# A minibinder against a DUF86 domain-containing protein

The target is a DUF86 domain-containing protein from Campylobacterales.

Target sequence: MRHRIEAKIKRIEYYLELLESYRDDCKERFRSDPMFEGALLHYLYLVSDGAVSLVEMLLKKLKIGRAQSYYEAIDTLGERGIIPREFAYDFAKISSFRNFLAHDYEKIELKRFFGLLKIL

Starting binder sequence: MKKKKKKKEKKIRLAALLKVLIKMNEFFGLDDNPEEGKKLKKGVADFLENGEEDEEVEEKYAELAEKFGDDISDFLPKVRKFLDFIEKVLDKID

Structure prediction before any mutation:
Amino acid sequence: MRHRIEAKIKRIEYYLELLESYRDDCKERFRSDPMFEGALLHYLYLVSDGAVSLVEMLLKKLKIGRAQSYYEAIDTLGERGIIPREFAYDFAKISSFRNFLAHDYEKIELKRFFGLLKIL
Amino acid sequence: MKKKKKKKEKKIRLAALLKVLIKMNEFFGLDDNPEEGKKLKKGVADFLENGEEDEEVEEKYAELAEKFGDDISDFLPKVRKFLDFIEKVLDKID
């Protein structure tokens, strides 16, 4: 379990480094370069998804059990004093961001892709 | 005919990106600037409901894209801090 958590932390750190290297380009490239846009949003998803996965792994290792949602899982860490409560409260919102990237944005991209195929 | 389809597809893409920027703002900045959050939400609602002209959508997009770059700068330290907490917890229970 510990080795799996450490490996995921390293992967998330790599994604954070990529995001840092791209952040200054957003003003020019985010709206004008679909490949840049796609890559940036994908890495944001990977970071957000990785964070909620780490929370689940930690709850399992601590034998606290499964939460009803990712939001509740992060909130539980704060309420139990495992991580600072104020940080957990603010950070729990990452679950909504992850869900949006996984479900709502991907559906819009598929519609755009199929629309382009019909034009061709 | 092709201009109408291309314009509609561009509008759908812009709507998706506006939703992402709203979600980023909810995570990073709503408590710091509630009026800006209200303005962003109103802009997205107006765009989706009214089908605004391309110029208005492009101006809103440019504004939000610049803010998105700034929001990434706020996002990264929060995730790094979270990772540090996880490592500290692992050290305590091992």

All structures and binding effects described here are predicted by computation, and none has been measured in a laboratory.

## Around target F30 and Y105

Step 1 is Y61→W, which is expected to make little difference and is not kept. In the binder's third helix, Y61 rests against target F30 and R31 and hydrogen-bonds to the F30 backbone. Tryptophan gives up that bond but covers the same residues, so aromatic packing may matter more here than the hydroxyl.

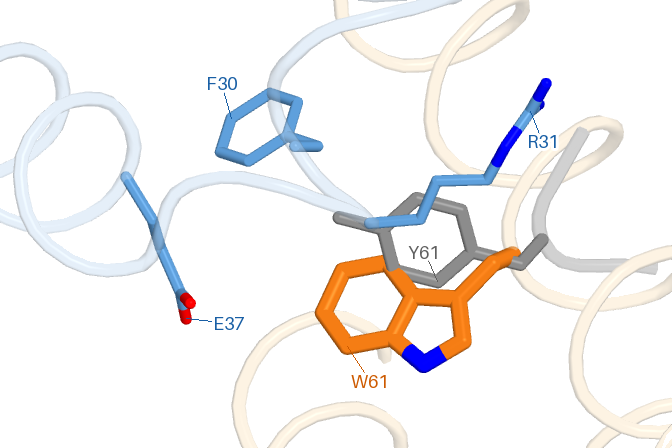
Y61→W beside target F30, R31 and E37, with the old binder laid onto the new pose, the old side chain gray, the new one orange and target residues blue. In every panel, a dashed line is a polar contact in that particular model; the text goes by what most predictions agree on, which may be fewer bonds.

Step 2, A16→K, is expected to help and becomes the working design. The alanine, in the binder's first helix, touches target Y105 and I108. Lysine keeps those neighbors and reaches target E106 to form a salt bridge. It plausibly suits the site because its hydrocarbon stem can lie against nonpolar groups while its charged tip meets the acid. Binder A15 and L18 also gain contact with target F113.

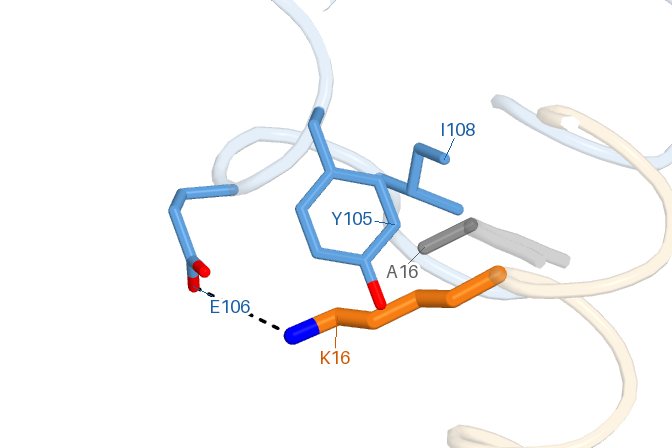
A16→K with target Y105, E106 and I108.

In step 3, L17→K/I72→V is expected to hurt, and the pair is dropped. Binder L17 lies against target F30. Lysine stays there, adding backbone hydrogen bonds to F30 and R31 and a salt bridge to target E37. However, binder R13 loses its own bonds to F30 and E37, and binder K16 loses its bridge, so the new polar contacts seem largely to replace existing ones. In the third helix, shortening I72 to valine forfeits contact with target L19 and R23. Either edit could be responsible.

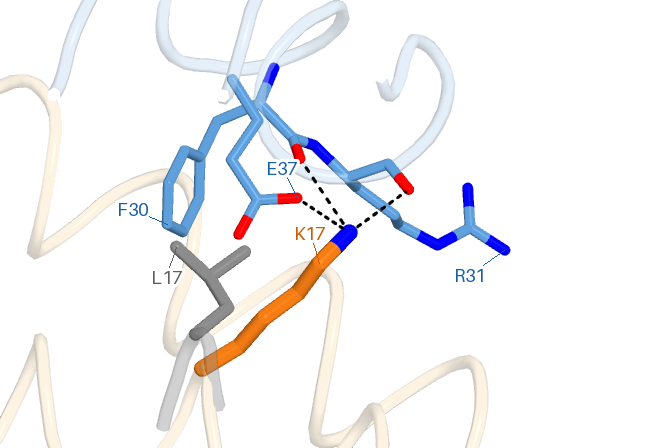
L17→K with target F30, R31 and E37.

## The hydrophobic face along the third helix

Step 4 combines F75→E/R80→H and is also expected to hurt, so the working design stands. Binder F75 sits among target L44, V47, I94 and F97, and glutamate holds on to none of them. Histidine at 80 preserves the arginine's contact with target L16 and adds a hydrogen bond to target E20. Replacing a ring with a charge in such greasy surroundings is the likelier cost, though the edits are not separated.

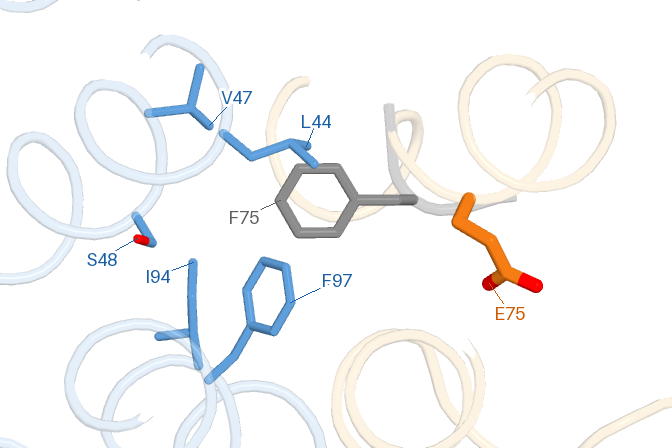
F75→E with target L44, V47, S48, I94 and F97.

For K78→Q/L83→F, step 5, the expected effect is neutral, and neither edit is retained. Binder residue 78 only grazes target F87 and F91, whether lysine or glutamine. Binder L83 meets target I9 and I12, and phenylalanine extends that reach to E13 and L54. There appears to be room for a ring, but the wider contact brings no evident gain.

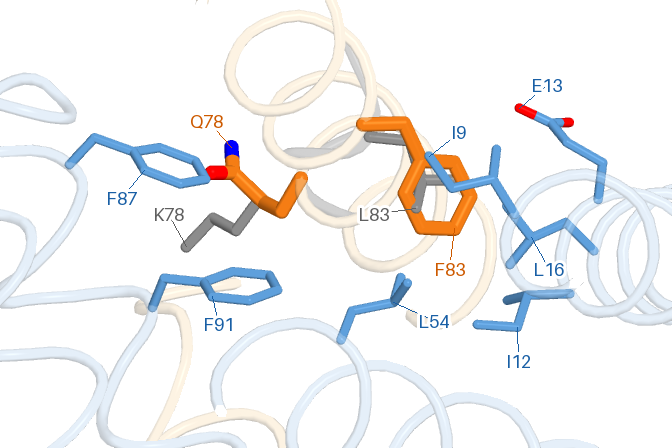
L83→F and K78→Q with target I9, I12, E13, L16, L54, F87 and F91.

Step 6, I93→F, should likewise neither help nor hurt, and isoleucine stays. At the end of the binder's third helix, it touches target K61 and L62, whereas the ring touches only L62. This peripheral position seems undemanding about hydrophobic shape.

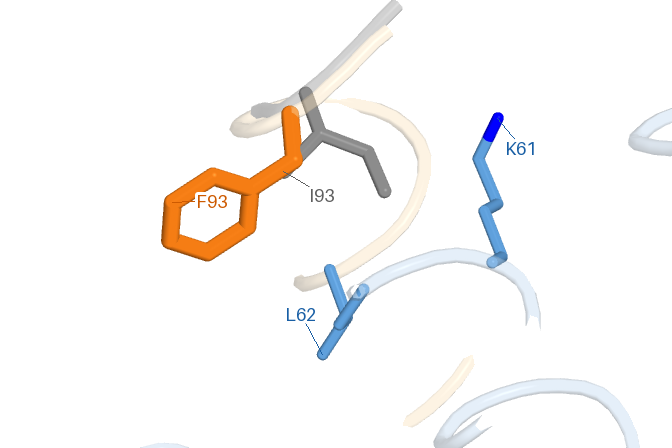
I93→F with target K61 and L62.

Step 7 makes M24→R/F82→Y, which is expected to hurt and is set aside. In the binder's first helix, arginine lies against target F97 as methionine does, but brings a charge with it. Binder F82 nestles among target A51, L54, V55, F87 and F91. Tyrosine hydrogen-bonds to the A51 backbone and loses V55. Both edits add polarity at nonpolar contacts, and the new bond may not repay the cost of shedding water, but the blame cannot be assigned to either one.

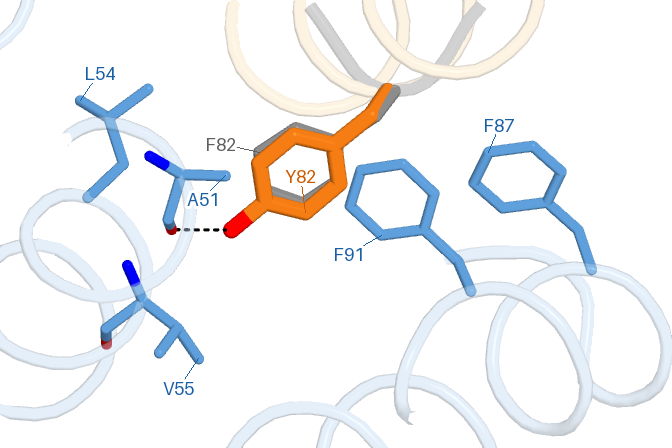
F82→Y with target A51, L54, V55, F87 and F91.

With E87→G in step 8, no real change is expected, and the edit is not adopted. Binder E87 touches target I9 but also sits near the like-charged E13. Glycine removes both the contact and the possible repulsion. These may cancel, or both may simply be minor.

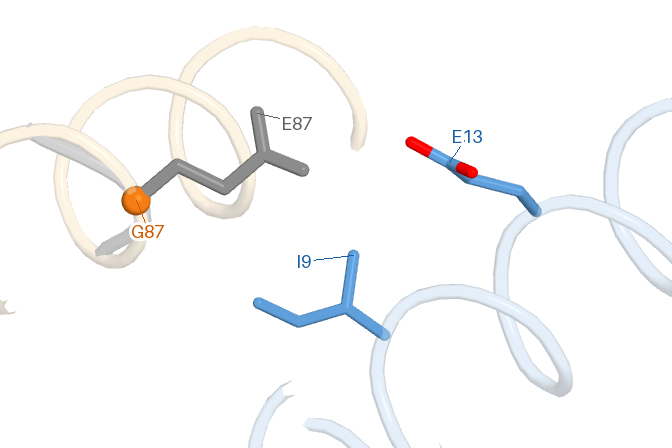
E87→G with target I9 and E13.

Step 9, F75→Y/E87→D, is expected to leave binding much as it is, so the working design is unchanged. Tyrosine at binder position 75 retains target L44, V47 and F97, loses I94 and hydrogen-bonds to S48. Unlike glutamate, it supplies a ring, and its hydroxyl has a partner, which may explain the tolerance. The shorter acid at 87 only brushes target I9, consistent with that position contributing little.

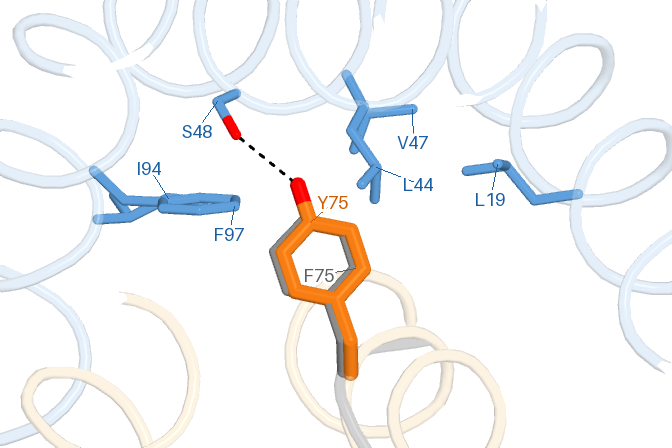
F75→Y with target L19, L44, V47, S48, I94 and F97.

Step 10 brings F75→W/L76→I. This is expected to help, and both edits enter the working design alongside K16. Tryptophan meets the same target residues as phenylalanine, L44, V47, I94 and F97, while isoleucine inherits the leucine's contacts with target L16, L19 and E20. The larger ring and differently branched neighbor may fill this surface more closely, although neither can claim the gain alone. The binder loop after the first helix also shifts: its F27 trades target S96 and F97 for F91 and I94, and its F28 moves from I94 to F87.

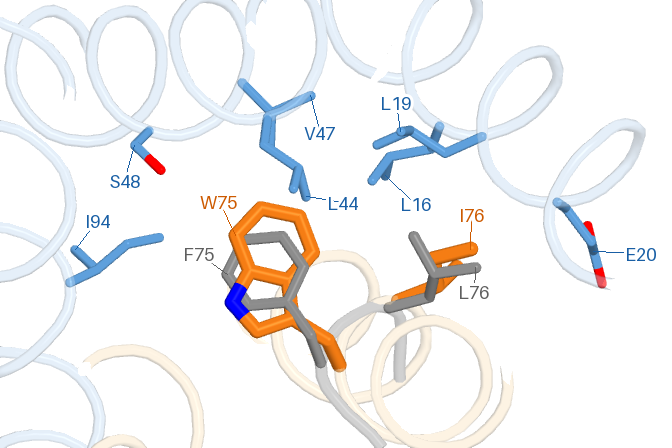
F75→W and L76→I with target L16, L19, E20, L44, V47, S48 and I94.

## The edge at target R2

In step 11, D91→G is expected to have little effect and is not carried forward. Binder D91 forms a salt bridge with target R2, which glycine scarcely reaches. The bridge may be dispensable because it lies at the rim, where water competes for charges, and because binder D94 can pair with the same arginine.

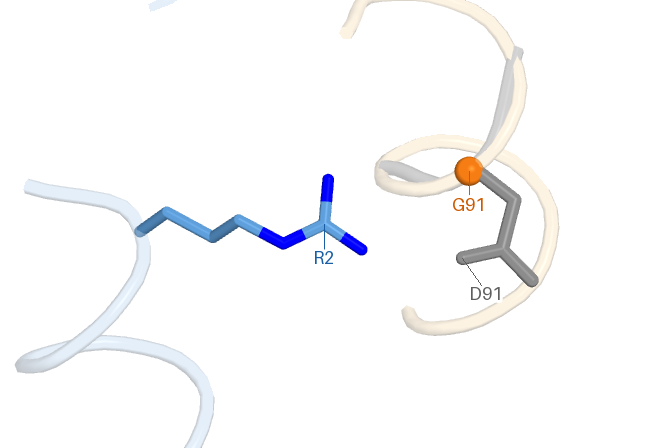
D91→G with target R2.

## Around target F97 and F100

Step 12, K23→N, is expected to hurt, so lysine remains. From the binder's first helix it lies against target F97 and F100. Asparagine touches both too, so the contacts alone do not explain the result. Lysine's longer hydrocarbon stem may cover the rings better, and its positive charge may interact favorably with their faces.

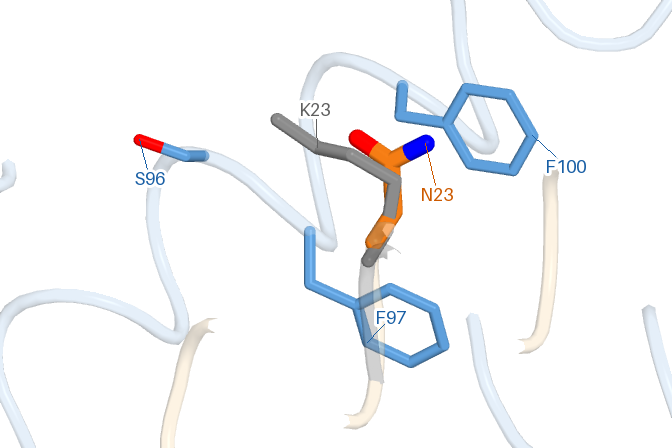
K23→N with target S96, F97 and F100.

The same edit returns in step 13 as K23→N/L48→I, is again expected to hurt and is again discarded. Asparagine still touches target F97 and F100. In the binder's second helix, isoleucine at 48 keeps the leucine's contact with target F113 and adds F114. That addition does not make up for an edit already unfavorable by itself.

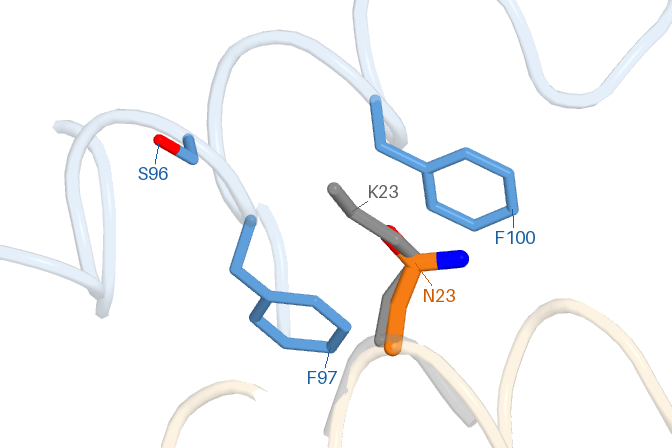
K23→N, made together with L48→I, beside target S96, F97 and F100.

Step 14 pairs F27→I/W75→F and is expected to hurt, leaving both original rings in the working design. In the binder's loop, F27 contacts target F91, K93 and I94, while isoleucine settles against K93, S96 and F97. Neighboring binder F28 loses target F87, D90 and F91. Phenylalanine at 75 keeps the tryptophan's partners. The result fits a preference for large aromatics here, but the accompanying loop edit prevents a clean test of W75.

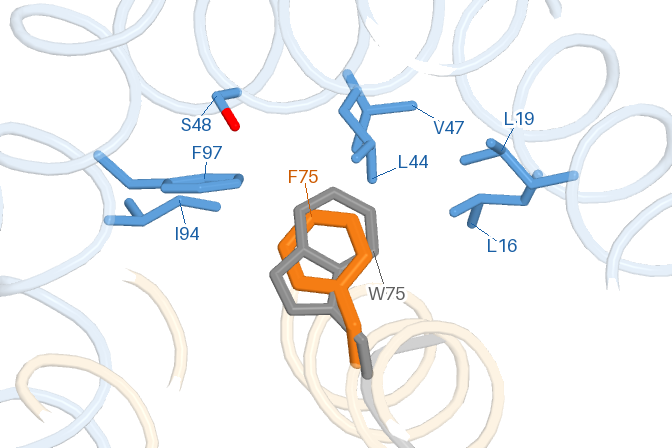
W75→F with target L16, L19, L44, V47, S48, I94 and F97.

## Target L40 and the N-terminal helix

Step 15, F68→W, is expected to hurt badly and is rejected. Binder F68, in the third helix, fits against target F30, L40 and L44. Tryptophan keeps these and adds L41, while binder F27 and F28 slip back toward their earlier partners. Nothing in those contacts accounts for so large a penalty. One inference is that phenylalanine already fills the space, and a bulkier ring disturbs how the helix sits.

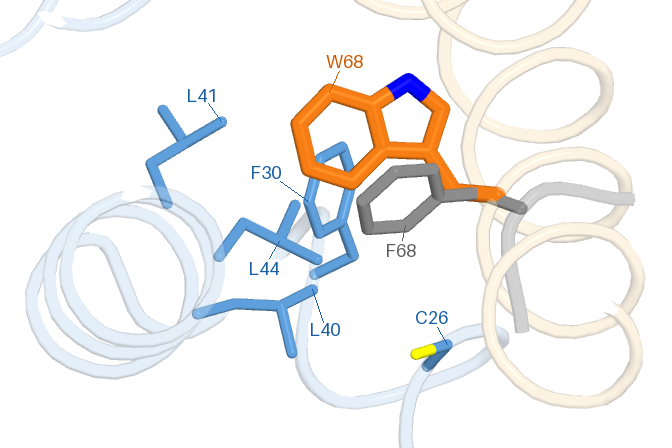
F68→W with target C26, F30, L40, L41 and L44.

In step 16, L83→F/L90→R is expected to hurt and is not kept. Phenylalanine at binder position 83 retains target I9 and I12, exchanging E13 for L16 and L54. Binder L90 rests against target R2, I5 and K61, with a backbone hydrogen bond to R2. Arginine abandons all of this for a salt bridge with target E6. Since L83→F is tolerated in step 5, L90→R is the stronger suspect, although the surrounding sequence differs.

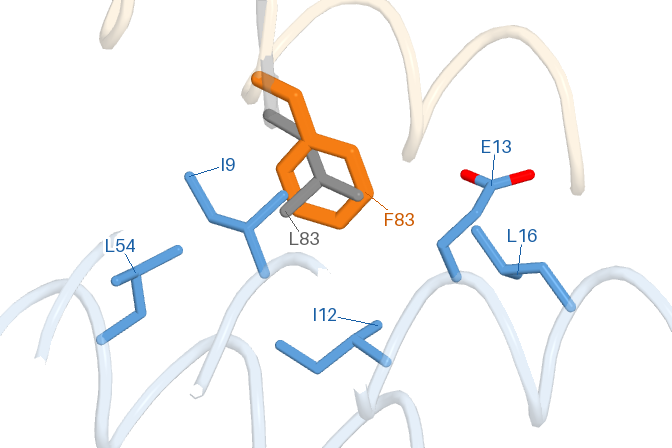
L83→F with target I9, I12, E13, L16 and L54.

## What this target wants from a binder

The best design comes from step 10 and carries A16→K/F75→W/L76→I. It is predicted to bind far better than the start, and its modelled interface is confident.

Final binder sequence: MKKKKKKKEKKIRLAKLLKVLIKMNEFFGLDDNPEEGKKLKKGVADFLENGEEDEEVEEKYAELAEKFGDDISDWIPKVRKFLDFIEKVLDKID

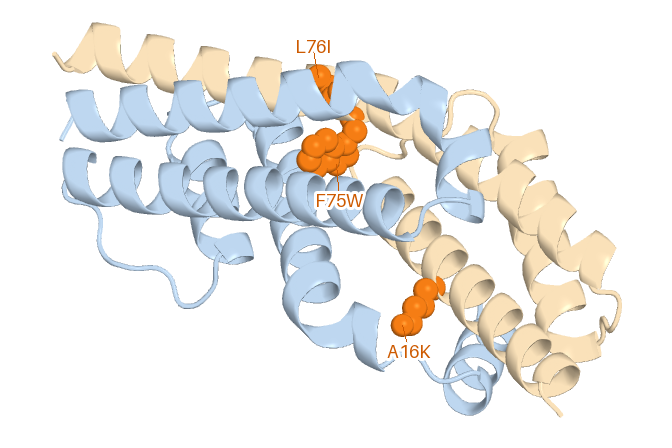
The whole final complex, with the target pale blue, the binder pale orange and side chains that differ from the start as orange spheres.

The predictions favor a long hydrophobic face on the binder's third helix, with each side chain sized to its site. That means phenylalanine at 68 against target F30, L40 and L44, and an aromatic at 75 over target L44, V47, I94 and F97, best as W75 paired with I76. Binder I72, F82, L90 and the loop's F27 also appear worth keeping, though each is changed only alongside another edit.

On the binder's first helix, the predictions favor lysine at 16, beside target Y105, E106 and I108, and at 23, over target F97 and F100. The K16 salt bridge is absent from the final model, so its packing may matter as much as its charge. Binder positions 61, 87, 91 and 93 tolerate the substitutions tried.

The changes to avoid are extra bulk at 68, asparagine at 23 and, probably, charges in place of the hydrophobic side chains at 75 and 90. A new hydrogen bond or salt bridge is not expected to help reliably when it comes at the expense of existing packing.